User: How does a small helical binder grip a surface that mixes exposed hydrophobic side chains, charges and open loop backbone? The target is a DUF4174 domain-containing protein from Rhodobacterales, and the binder has 63 residues.

Target: MKIKLSVFTAVFVASLSGASLAQDVTVDPPAVVTVDPAQMIRPAAEVTLDEFLWIKRPVVVFADNPADPRYVEQMDLLTSRLDPLDERDVVIITDTDPKARSAVRQELRPRGFSLTVLTKDGTIIFRSPAPRSEREISAAIDAVPLRRQEIRDRLNTVRE

Starting design: QDEFTPEERRELYREFVRMMSPEQRRQYARRFRRGGGNSEDFDLERAFEEYLEQQRRRRRRRQ

Co-folded model of the target and the binder:
Amino acid sequence: MKIKLSVFTAVFVASLSGASLAQDVTVDPPAVVTVDPAQMIRPAAEVTLDEFLWIKRPVVVFADNPADPRYVEQMDLLTSRLDPLDERDVVIITDTDPKARSAVRQELRPRGFSLTVLTKDGTIIFRSPAPRSEREISAAIDAVPLRRQEIRDRLNTVRE
Amino acid sequence: QDEFTPEERRELYREFVRMMSPEQRRQYARRFRRGGGNSEDFDLERAFEEYLEQQRRRRRRRQ
């Protein structure tokens, strides 16, 4: 007996079945084994918040330009501790270009630097006008009822 | 006994959610928020448990 999902997950990264059934999909490392920043950090211009519903928790970092000291500090705080964020199904979304008018920016409507953290159901956990550590973000996520249920379910499965 | 490991369950959940349309995902989100975020009436969880049972049946038939 085999779960086709495990095999197709490794091939599925590139999207399409035909030519990519071969070893060509080995370019992207598995997110489970190592945390790849390119898989966790997405420019706002390339995504919508809806595509992450029920899959990921968006951590959205807004600034008016990429040289904003608060943006630089926030990204350093996040990228220095990607594993705890990945464990919580976080996706980091960046937007340093207000003129692009990304769908993410139009929905969340930030001013200047802004950190916004959302649940899997699209609810805002908090907004901050200043950088926050990974530990602060993780603590806020862990207090949400759905996250507490996820943790309980994992413990029960492991103890089985 | 054909229980899925935690890792297998997480991957099956991602597959299950990705098969839904964006509108279906929004519909589940709206219902969840109207229930106050209470897991007792979490329709998505019930739908996923049905999907898991289908996957267990497929695993058994291949043995």
């Amino acid at each position: 007996m085999k779960i086709k999902l495990s095999v197709f997950t490794a091939v599925f990264v590139a999207s399409l079945s035909g030519a990519s059934l071969a070893q060509d999909v080995t370019v992207d490392p598995p997110a489970v084994v190592t945390v790849d920043p390119a898989q966790m950090i997405r420019p706002a211009a390339e995504v919508t918040l809806d595509e992450f519903l029920w899959i990921k928790r968006p951590v959205v970092v807004f600034a008016d330009n990429p040289a904003d000291p608060r943006y630089v500090e926030q990204m350093d705080l996040l990228t220095s501790r990607l594993d705890p964020l990945d464990e919580r199904d976080v996706v980091i979304i960046t937007d340093t270009d207000p003129k692009a008018r990304s769908a993410v920016r139009q929905e969340l409507r930030p001013r200047g630097f802004s950190l916004t953290v959302l649940t899997k159901d699209g609810t805002i956990i908090f907004r901050s006008p200043a950088p926050r550590s990974e530990r602060e973000i993780s603590a806020a996520i862990d207090a949400v009822p759905l996250r507490r249920q996820e943790i309980r379910d994992r413990l029960n499965t492991v103890r089985e | 006994q054909d229980e899925f490991t935690p890792e297998e369950r997480r991957e099956l959940y991602r597959e299950f959610v990705r098969m839904m349309s964006p509108e279906q995902r929004r519909q589940y989100a709206r219902r969840f928020r109207r229930g106050g975020g209470n897991s007792e009436d979490f329709d998505l969880e019930r739908a996923f448990e049905e999907y898991l049972e289908q996957q267990r049946r497929r695993r058994r038939r291949r043995q």

Reply: It has to cover greasy groups, such as the target's Trp54 and Ile55, while giving partners to polar ones, such as Asp50 and Asp121. All structures and binding effects here are computed, not measured. Replacements are always in the binder, and the residues they contact belong to the target.

User: Glu11 and Glu15, in helix 1, make no lasting contact. Does Glu11 to Ser with Glu15 to Ile give better affinity than the start?

Reply: No, predicted affinity is poorer, and the binder cannot be placed reliably. Lost contacts do not explain this.

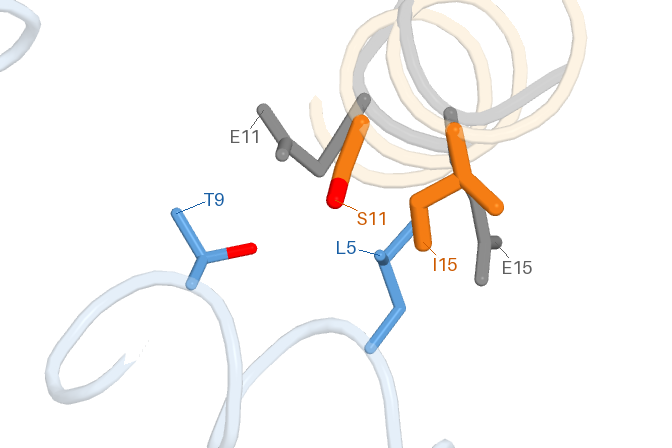
Glu11 to Ser and Glu15 to Ile with target Leu5 and Thr9; old side chains are gray, new ones orange and target residues blue. These views use one predicted model apiece and draw its polar contacts as dashes; a bond that most other predictions lack is treated as absent in the text.

User: In helix 3, Leu44 rests against Trp54, while Arg62 is free. True or false: Leu44 to Ile with Arg62 to Trp binds less tightly.

Reply: True, far less tightly in the prediction, with no dependable arrangement. Isoleucine branches next to the backbone and may fit the indole poorly, though Trp62 could contribute.

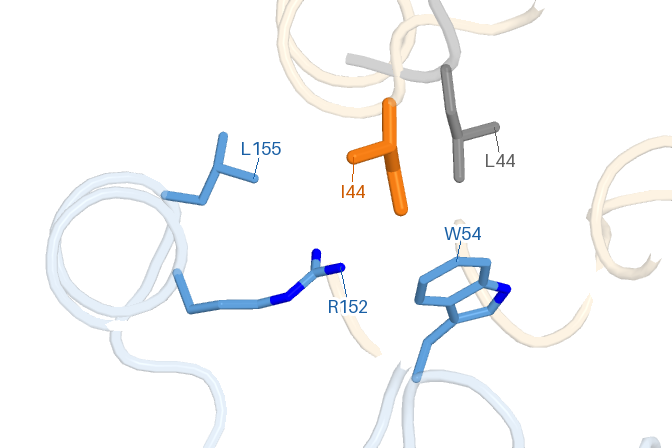
Leu44 to Ile near target Trp54, Arg152 and Leu155.

User: Pro6 in helix 1 touches Thr157. In helix 2, Pro22 is free and Phe32 meets Trp54 and Asp121. Is binding enhanced by Pro6 to Ala, Pro22 to Val and Phe32 to Tyr?

Reply: Yes, predicted binding is greatly enhanced, and this becomes the working design. The binder repositions: Ala6 leaves Thr157, Val22 reaches Asp50, and Tyr32 adds Leu146 to its partners. Arg18 meets Ile55, and Arg25 gains a hydrogen bond to Leu53's backbone. Helix 2 probably sits better, but no single replacement can take credit.

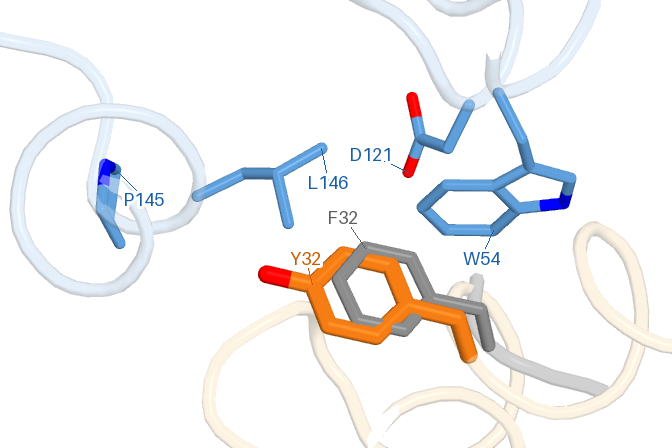
Phe32 to Tyr with target Trp54, Asp121 and Leu146.

User: Arg25, in helix 2, hydrogen-bonds to the backbone of Glu51 and Leu53 and lies along Leu53 and Trp54. Phe48, in helix 3, is free. Rate Arg25 to Val with Phe48 to Trp.

Reply: Very harmful, most likely; no convincing complex emerges. Valine has neither arginine's reach nor its hydrogen-bond donors, a plausible cause.

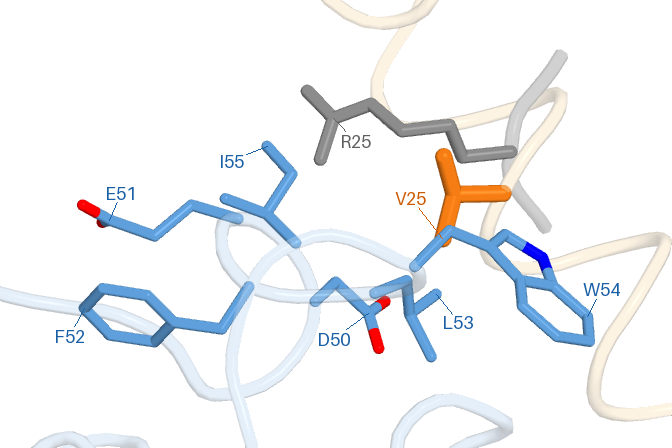
Arg25 to Val beside the target loop region from Asp50 to Ile55.

User: In helix 2, Arg26 salt-bridges Asp50 and touches Leu53, while Ala29 nestles against Leu53, Trp54 and Asp121. Does Arg26 to Lys with Ala29 to Val improve affinity?

Reply: No, computed affinity is much poorer, and the placement is uncertain. Lysine keeps the charge, so valine crowding a tight spot is a reasonable suspect, although arginine's shape may also matter.

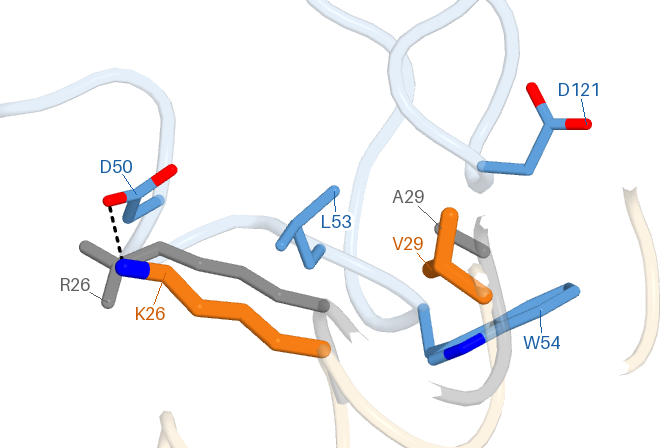
Arg26 to Lys and Ala29 to Val with target Asp50, Leu53, Trp54 and Asp121.

User: Tyr13, in helix 1, grazes Trp54. True or false: Tyr13 to Trp, with the backbone-bonding Arg25 to Asn, binds less tightly.

Reply: True, the predicted loss is large, and the binder finds no clear seat. Asparagine can donate hydrogen bonds but is probably too short to reach the same carbonyls.

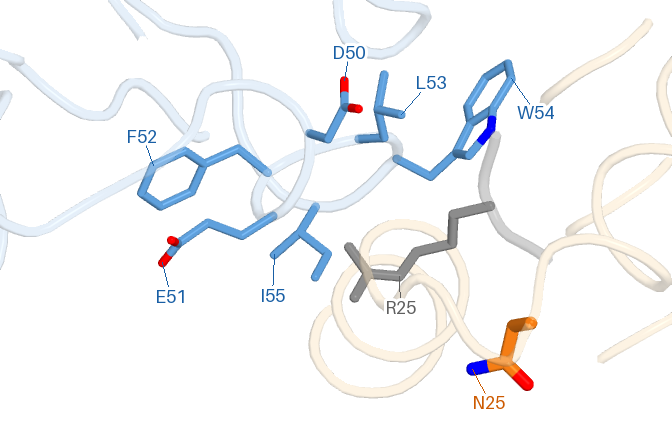
Arg25 to Asn facing target Glu51, Leu53 and Trp54.

User: Arg25 and Leu44 both touch Trp54. Is binding enhanced by Arg25 to Ser with Leu44 to Ile?

Reply: No, it is predicted to be sharply diminished, with no trustworthy docking. Both replacements may loosen the enclosure around the indole.

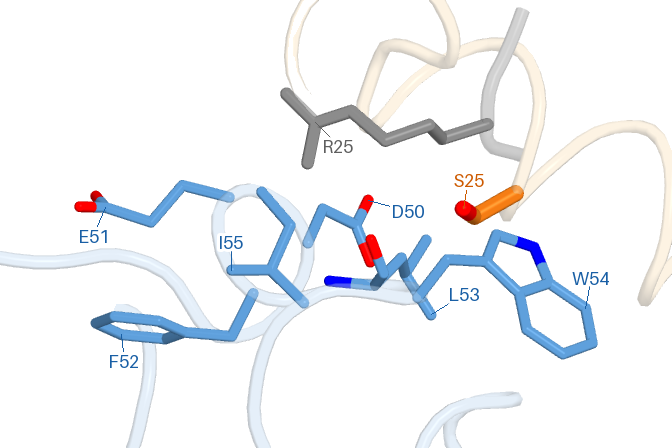
Arg25 to Ser near target Leu53 and Trp54.

User: Tyr32 spans Trp54, Asp121 and Leu146, and Arg33 hydrogen-bonds to Asp121's backbone. Rate Tyr32 to Met with Arg33 to Ser.

Reply: Very harmful, by prediction, leaving the complex ill-defined. Giving up both a flat ring and a long donor probably unmoors this end of helix 2.

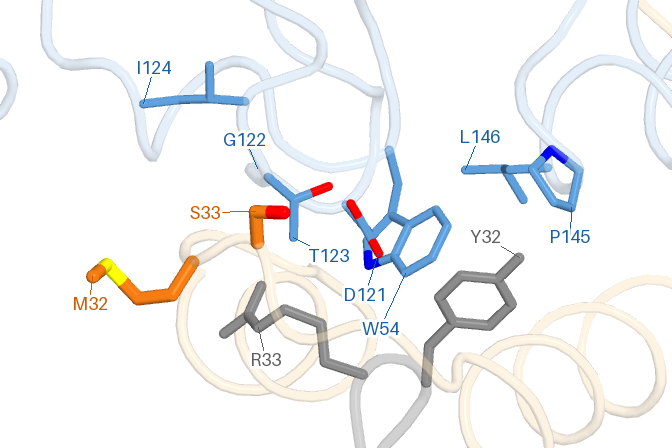
Tyr32 to Met and Arg33 to Ser with target Trp54, Asp121 and Leu146.

User: Tyr28, one turn from Arg25, also leans on Trp54. Does Arg25 to Met with Tyr28 to Val give better affinity?

Reply: No, expected affinity is far poorer, and no firm arrangement appears. Methionine mimics arginine's stalk without its polar tip, and valine offers less surface than tyrosine; either could matter.

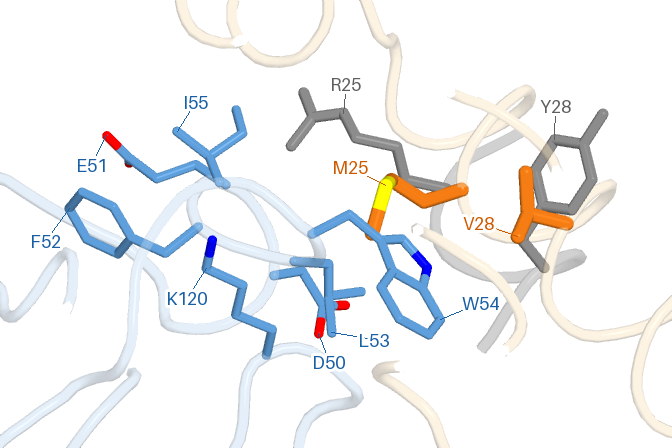
Arg25 to Met and Tyr28 to Val with target Glu51, Leu53 and Trp54.

User: Glu45, in helix 3, hydrogen-bonds to Gln149 but sits near the similarly charged Asp153. True or false: Glu45 to Tyr, with the free Phe48 to Pro, binds less tightly.

Reply: True, far less tightly as modelled. The binder moves, and Tyr45 bonds to Leu146's backbone while touching Gln149, Glu150 and Asp153. Pro48 stays off the target, but proline lacks an amide hydrogen and may disrupt helix 3, outweighing those contacts.

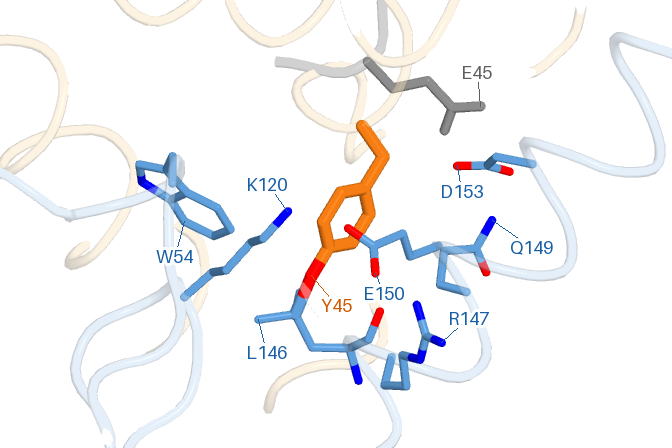
Glu45 to Tyr among target Leu146, Gln149, Glu150 and Asp153.

User: In helix 1, Ala6 is free and Arg10 brushes Arg154 and Thr157. Is binding enhanced by Ala6 to Arg with Arg10 to Met?

Reply: No, predicted binding is diminished. Arg6 reaches Thr157, and Met10 only skims Arg154. These contacts offer no clear explanation.

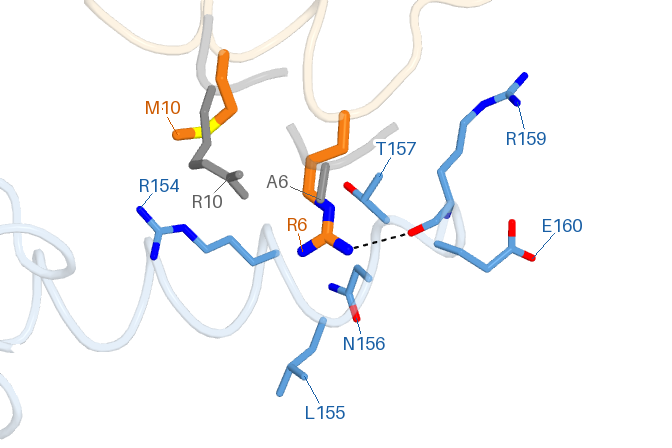
Ala6 to Arg and Arg10 to Met near target Arg154 and Thr157.

User: Val17, in helix 1, contacts Trp54 and Ile55. Rate Val17 to Met, together with Arg25 to Ile and Leu44 to Asn, which also border Trp54.

Reply: Severely harmful, most likely, with no credible placement. Isoleucine cannot make arginine's side-chain bonds, and asparagine is a polar neighbor for the indole, so blame may be shared.

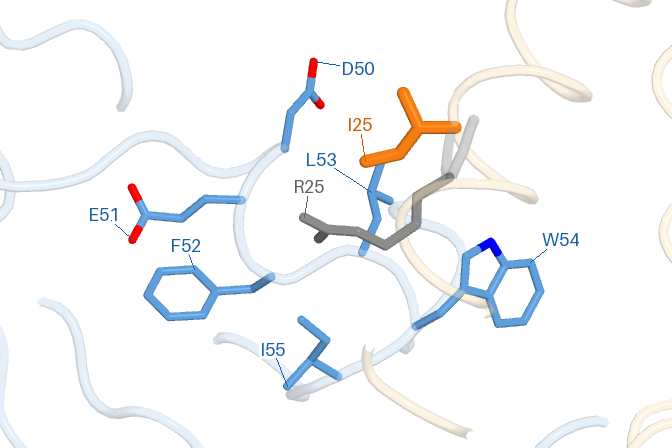
Arg25 to Ile opposite target Glu51, Leu53 and Trp54.

User: Asn38, in a loop, and Phe48 are free, while Leu44 meets Trp54. Does Asn38 to Ile with Leu44 to Trp and Phe48 to Met improve affinity?

Reply: No, predicted affinity is much poorer. Trp44 still meets Trp54, but the binder is displaced, and the other two remain unengaged. Tryptophan may be too bulky, or the companions may disturb the fold.

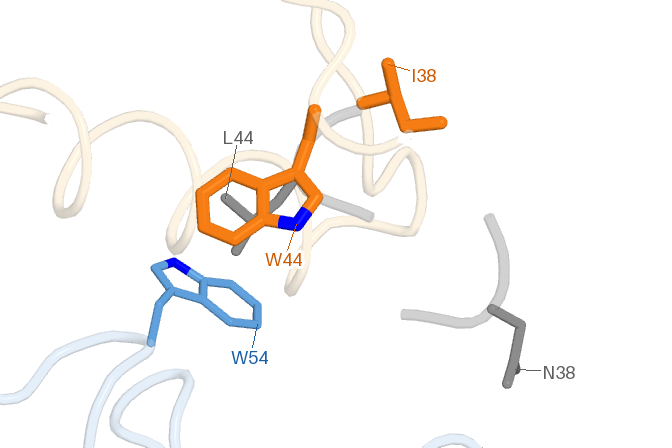
Leu44 to Trp and Asn38 to Ile with target Trp54.

User: In the binder's loops, Met20 is free and Phe42 touches Trp54. True or false: Met20 to Leu with Phe42 to Asn binds less tightly.

Reply: False; it is predicted to bind more tightly and becomes the working design. Leu20 remains free, and Asn42 just grazes Trp54 and Leu146. The contacts do not explain the gain, but the ring at 42 appears dispensable.

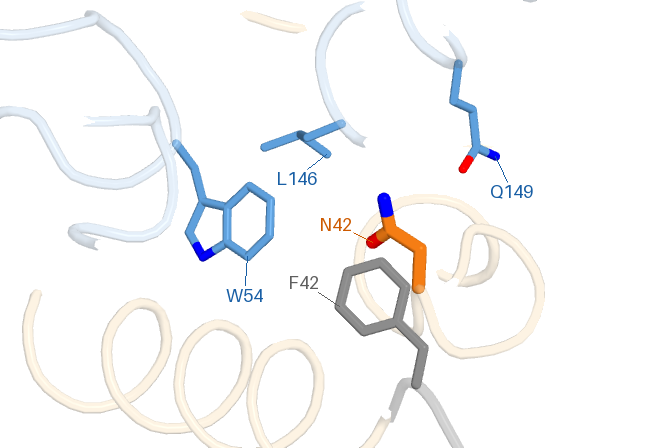
Phe42 to Asn near target Trp54, Leu146 and Gln149.

User: Arg25 still bonds to Glu51 and Leu53, and Glu49, in helix 3, is free. Is binding enhanced by Arg25 to Ser with Glu49 to Val?

Reply: No, computed binding is greatly diminished. The binder shifts, and Val49 touches nothing. Ser25 keeps Leu53 contact and a main-chain bond to Trp54, but loses the bonds to Glu51 and Leu53, suggesting that arginine's tip matters.

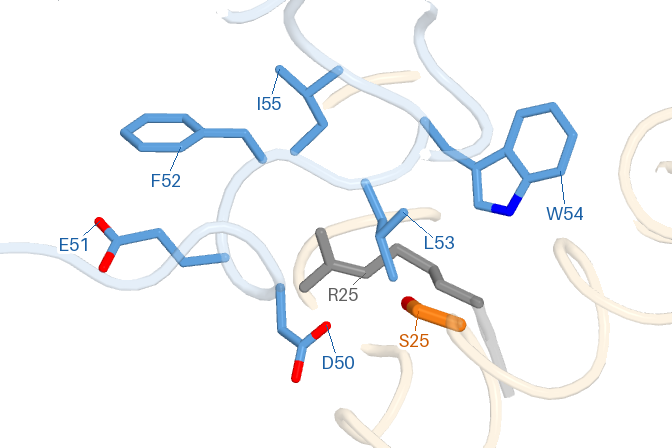
Arg25 to Ser alongside target Glu51, Leu53 and Trp54.

User: Arg18, in helix 1, brushes Ile55, and Leu44 lies on Trp54. Rate Arg18 to Lys with Leu44 to Phe.

Reply: Beneficial, most likely, and this is now the working design. Lys18 lets go, while Phe44 meets Trp54. As the binder resettles, Val17 leaves Trp54, Arg9 bonds to Asp153's backbone, and Arg10 reaches Leu155. Arg9 replaces Arg10 near the positive Arg154. A phenyl ring may suit the indole, though its effect is not isolated.

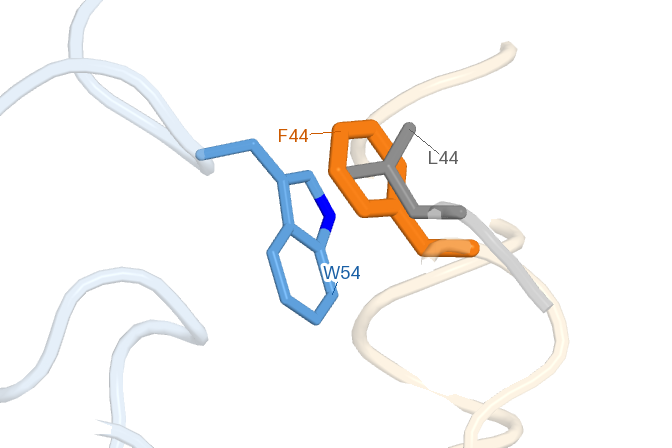
Leu44 to Phe against target Trp54.

User: Arg10 now touches Leu155 and Thr157 and bonds to Asn156's backbone. Val17 touches Ile55, and Glu45 bonds to Gln149. Does Arg10 to His with Val17 to Ala and Glu45 to Leu give better affinity?

Reply: No, predicted affinity is about equal, so the working design stays. In a shifted arrangement, His10 bonds to Asp89, Ala17 keeps Ile55, and Leu45 rests on Gln149 without repelling Asp153. Gains and losses may cancel.

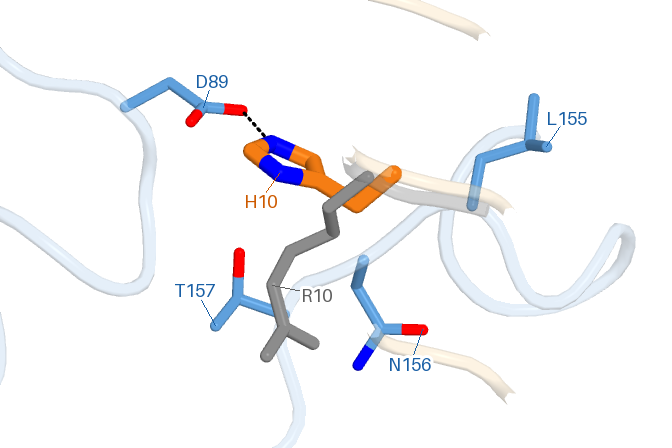
Arg10 to His with target Asp89, Leu155, Asn156 and Thr157.

User: Phe44 lies against Trp54, and Glu49 now sits near the negative Asp153. True or false: Phe44 to His with Glu49 to Asn binds less tightly.

Reply: True, much less tightly in the prediction. His44 retains Trp54 and Asn49 loses the repulsion, but the binder moves, breaking Arg9's bond to Asp153 and Arg10's contact with Leu155. Histidine may be too polar here.

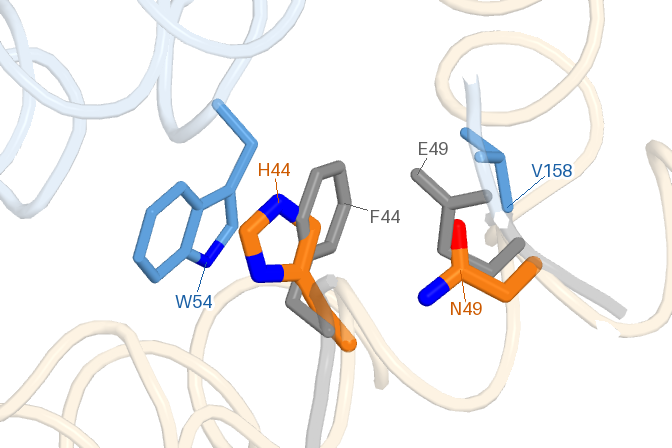
Phe44 to His and Glu49 to Asn with target Trp54 and Val158.

User: Which design comes out best?

Reply: The one carrying Pro6 to Ala, Arg18 to Lys, Met20 to Leu, Pro22 to Val, Phe32 to Tyr, Phe42 to Asn and Leu44 to Phe. It is predicted to bind far better than the start, with a confidently modelled interface.

Final design: QDEFTAEERRELYREFVKMLSVEQRRQYARRYRRGGGNSEDNDFERAFEEYLEQQRRRRRRRQ

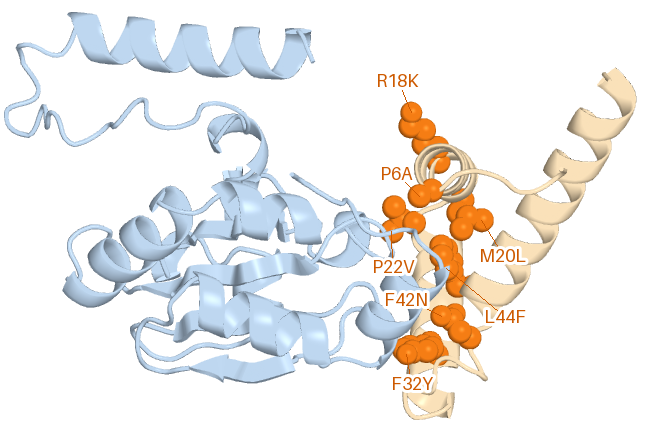
The final complex, with the target pale blue, the binder pale orange and changed side chains as orange spheres.

User: What does this target want from a binder?

Reply: The predictions favor enclosing the target's Trp54 with the binder's Tyr28, Tyr32, Phe44 and a small Ala29. Around it, they favor long donors: Arg25 for the Glu51 and Leu53 backbone, Arg26 for Asp50's carboxylate, and Arg33 for the Asp121 backbone. Positions 10, 17 and 45 look more flexible.

They disfavor replacing Arg25, since every such variant fares far worse, and they caution against extra bulk at 29, proline within helix 3, and Ile, Trp or polar residues at 44. Because the replacements come in groups, each of these preferences remains an inference.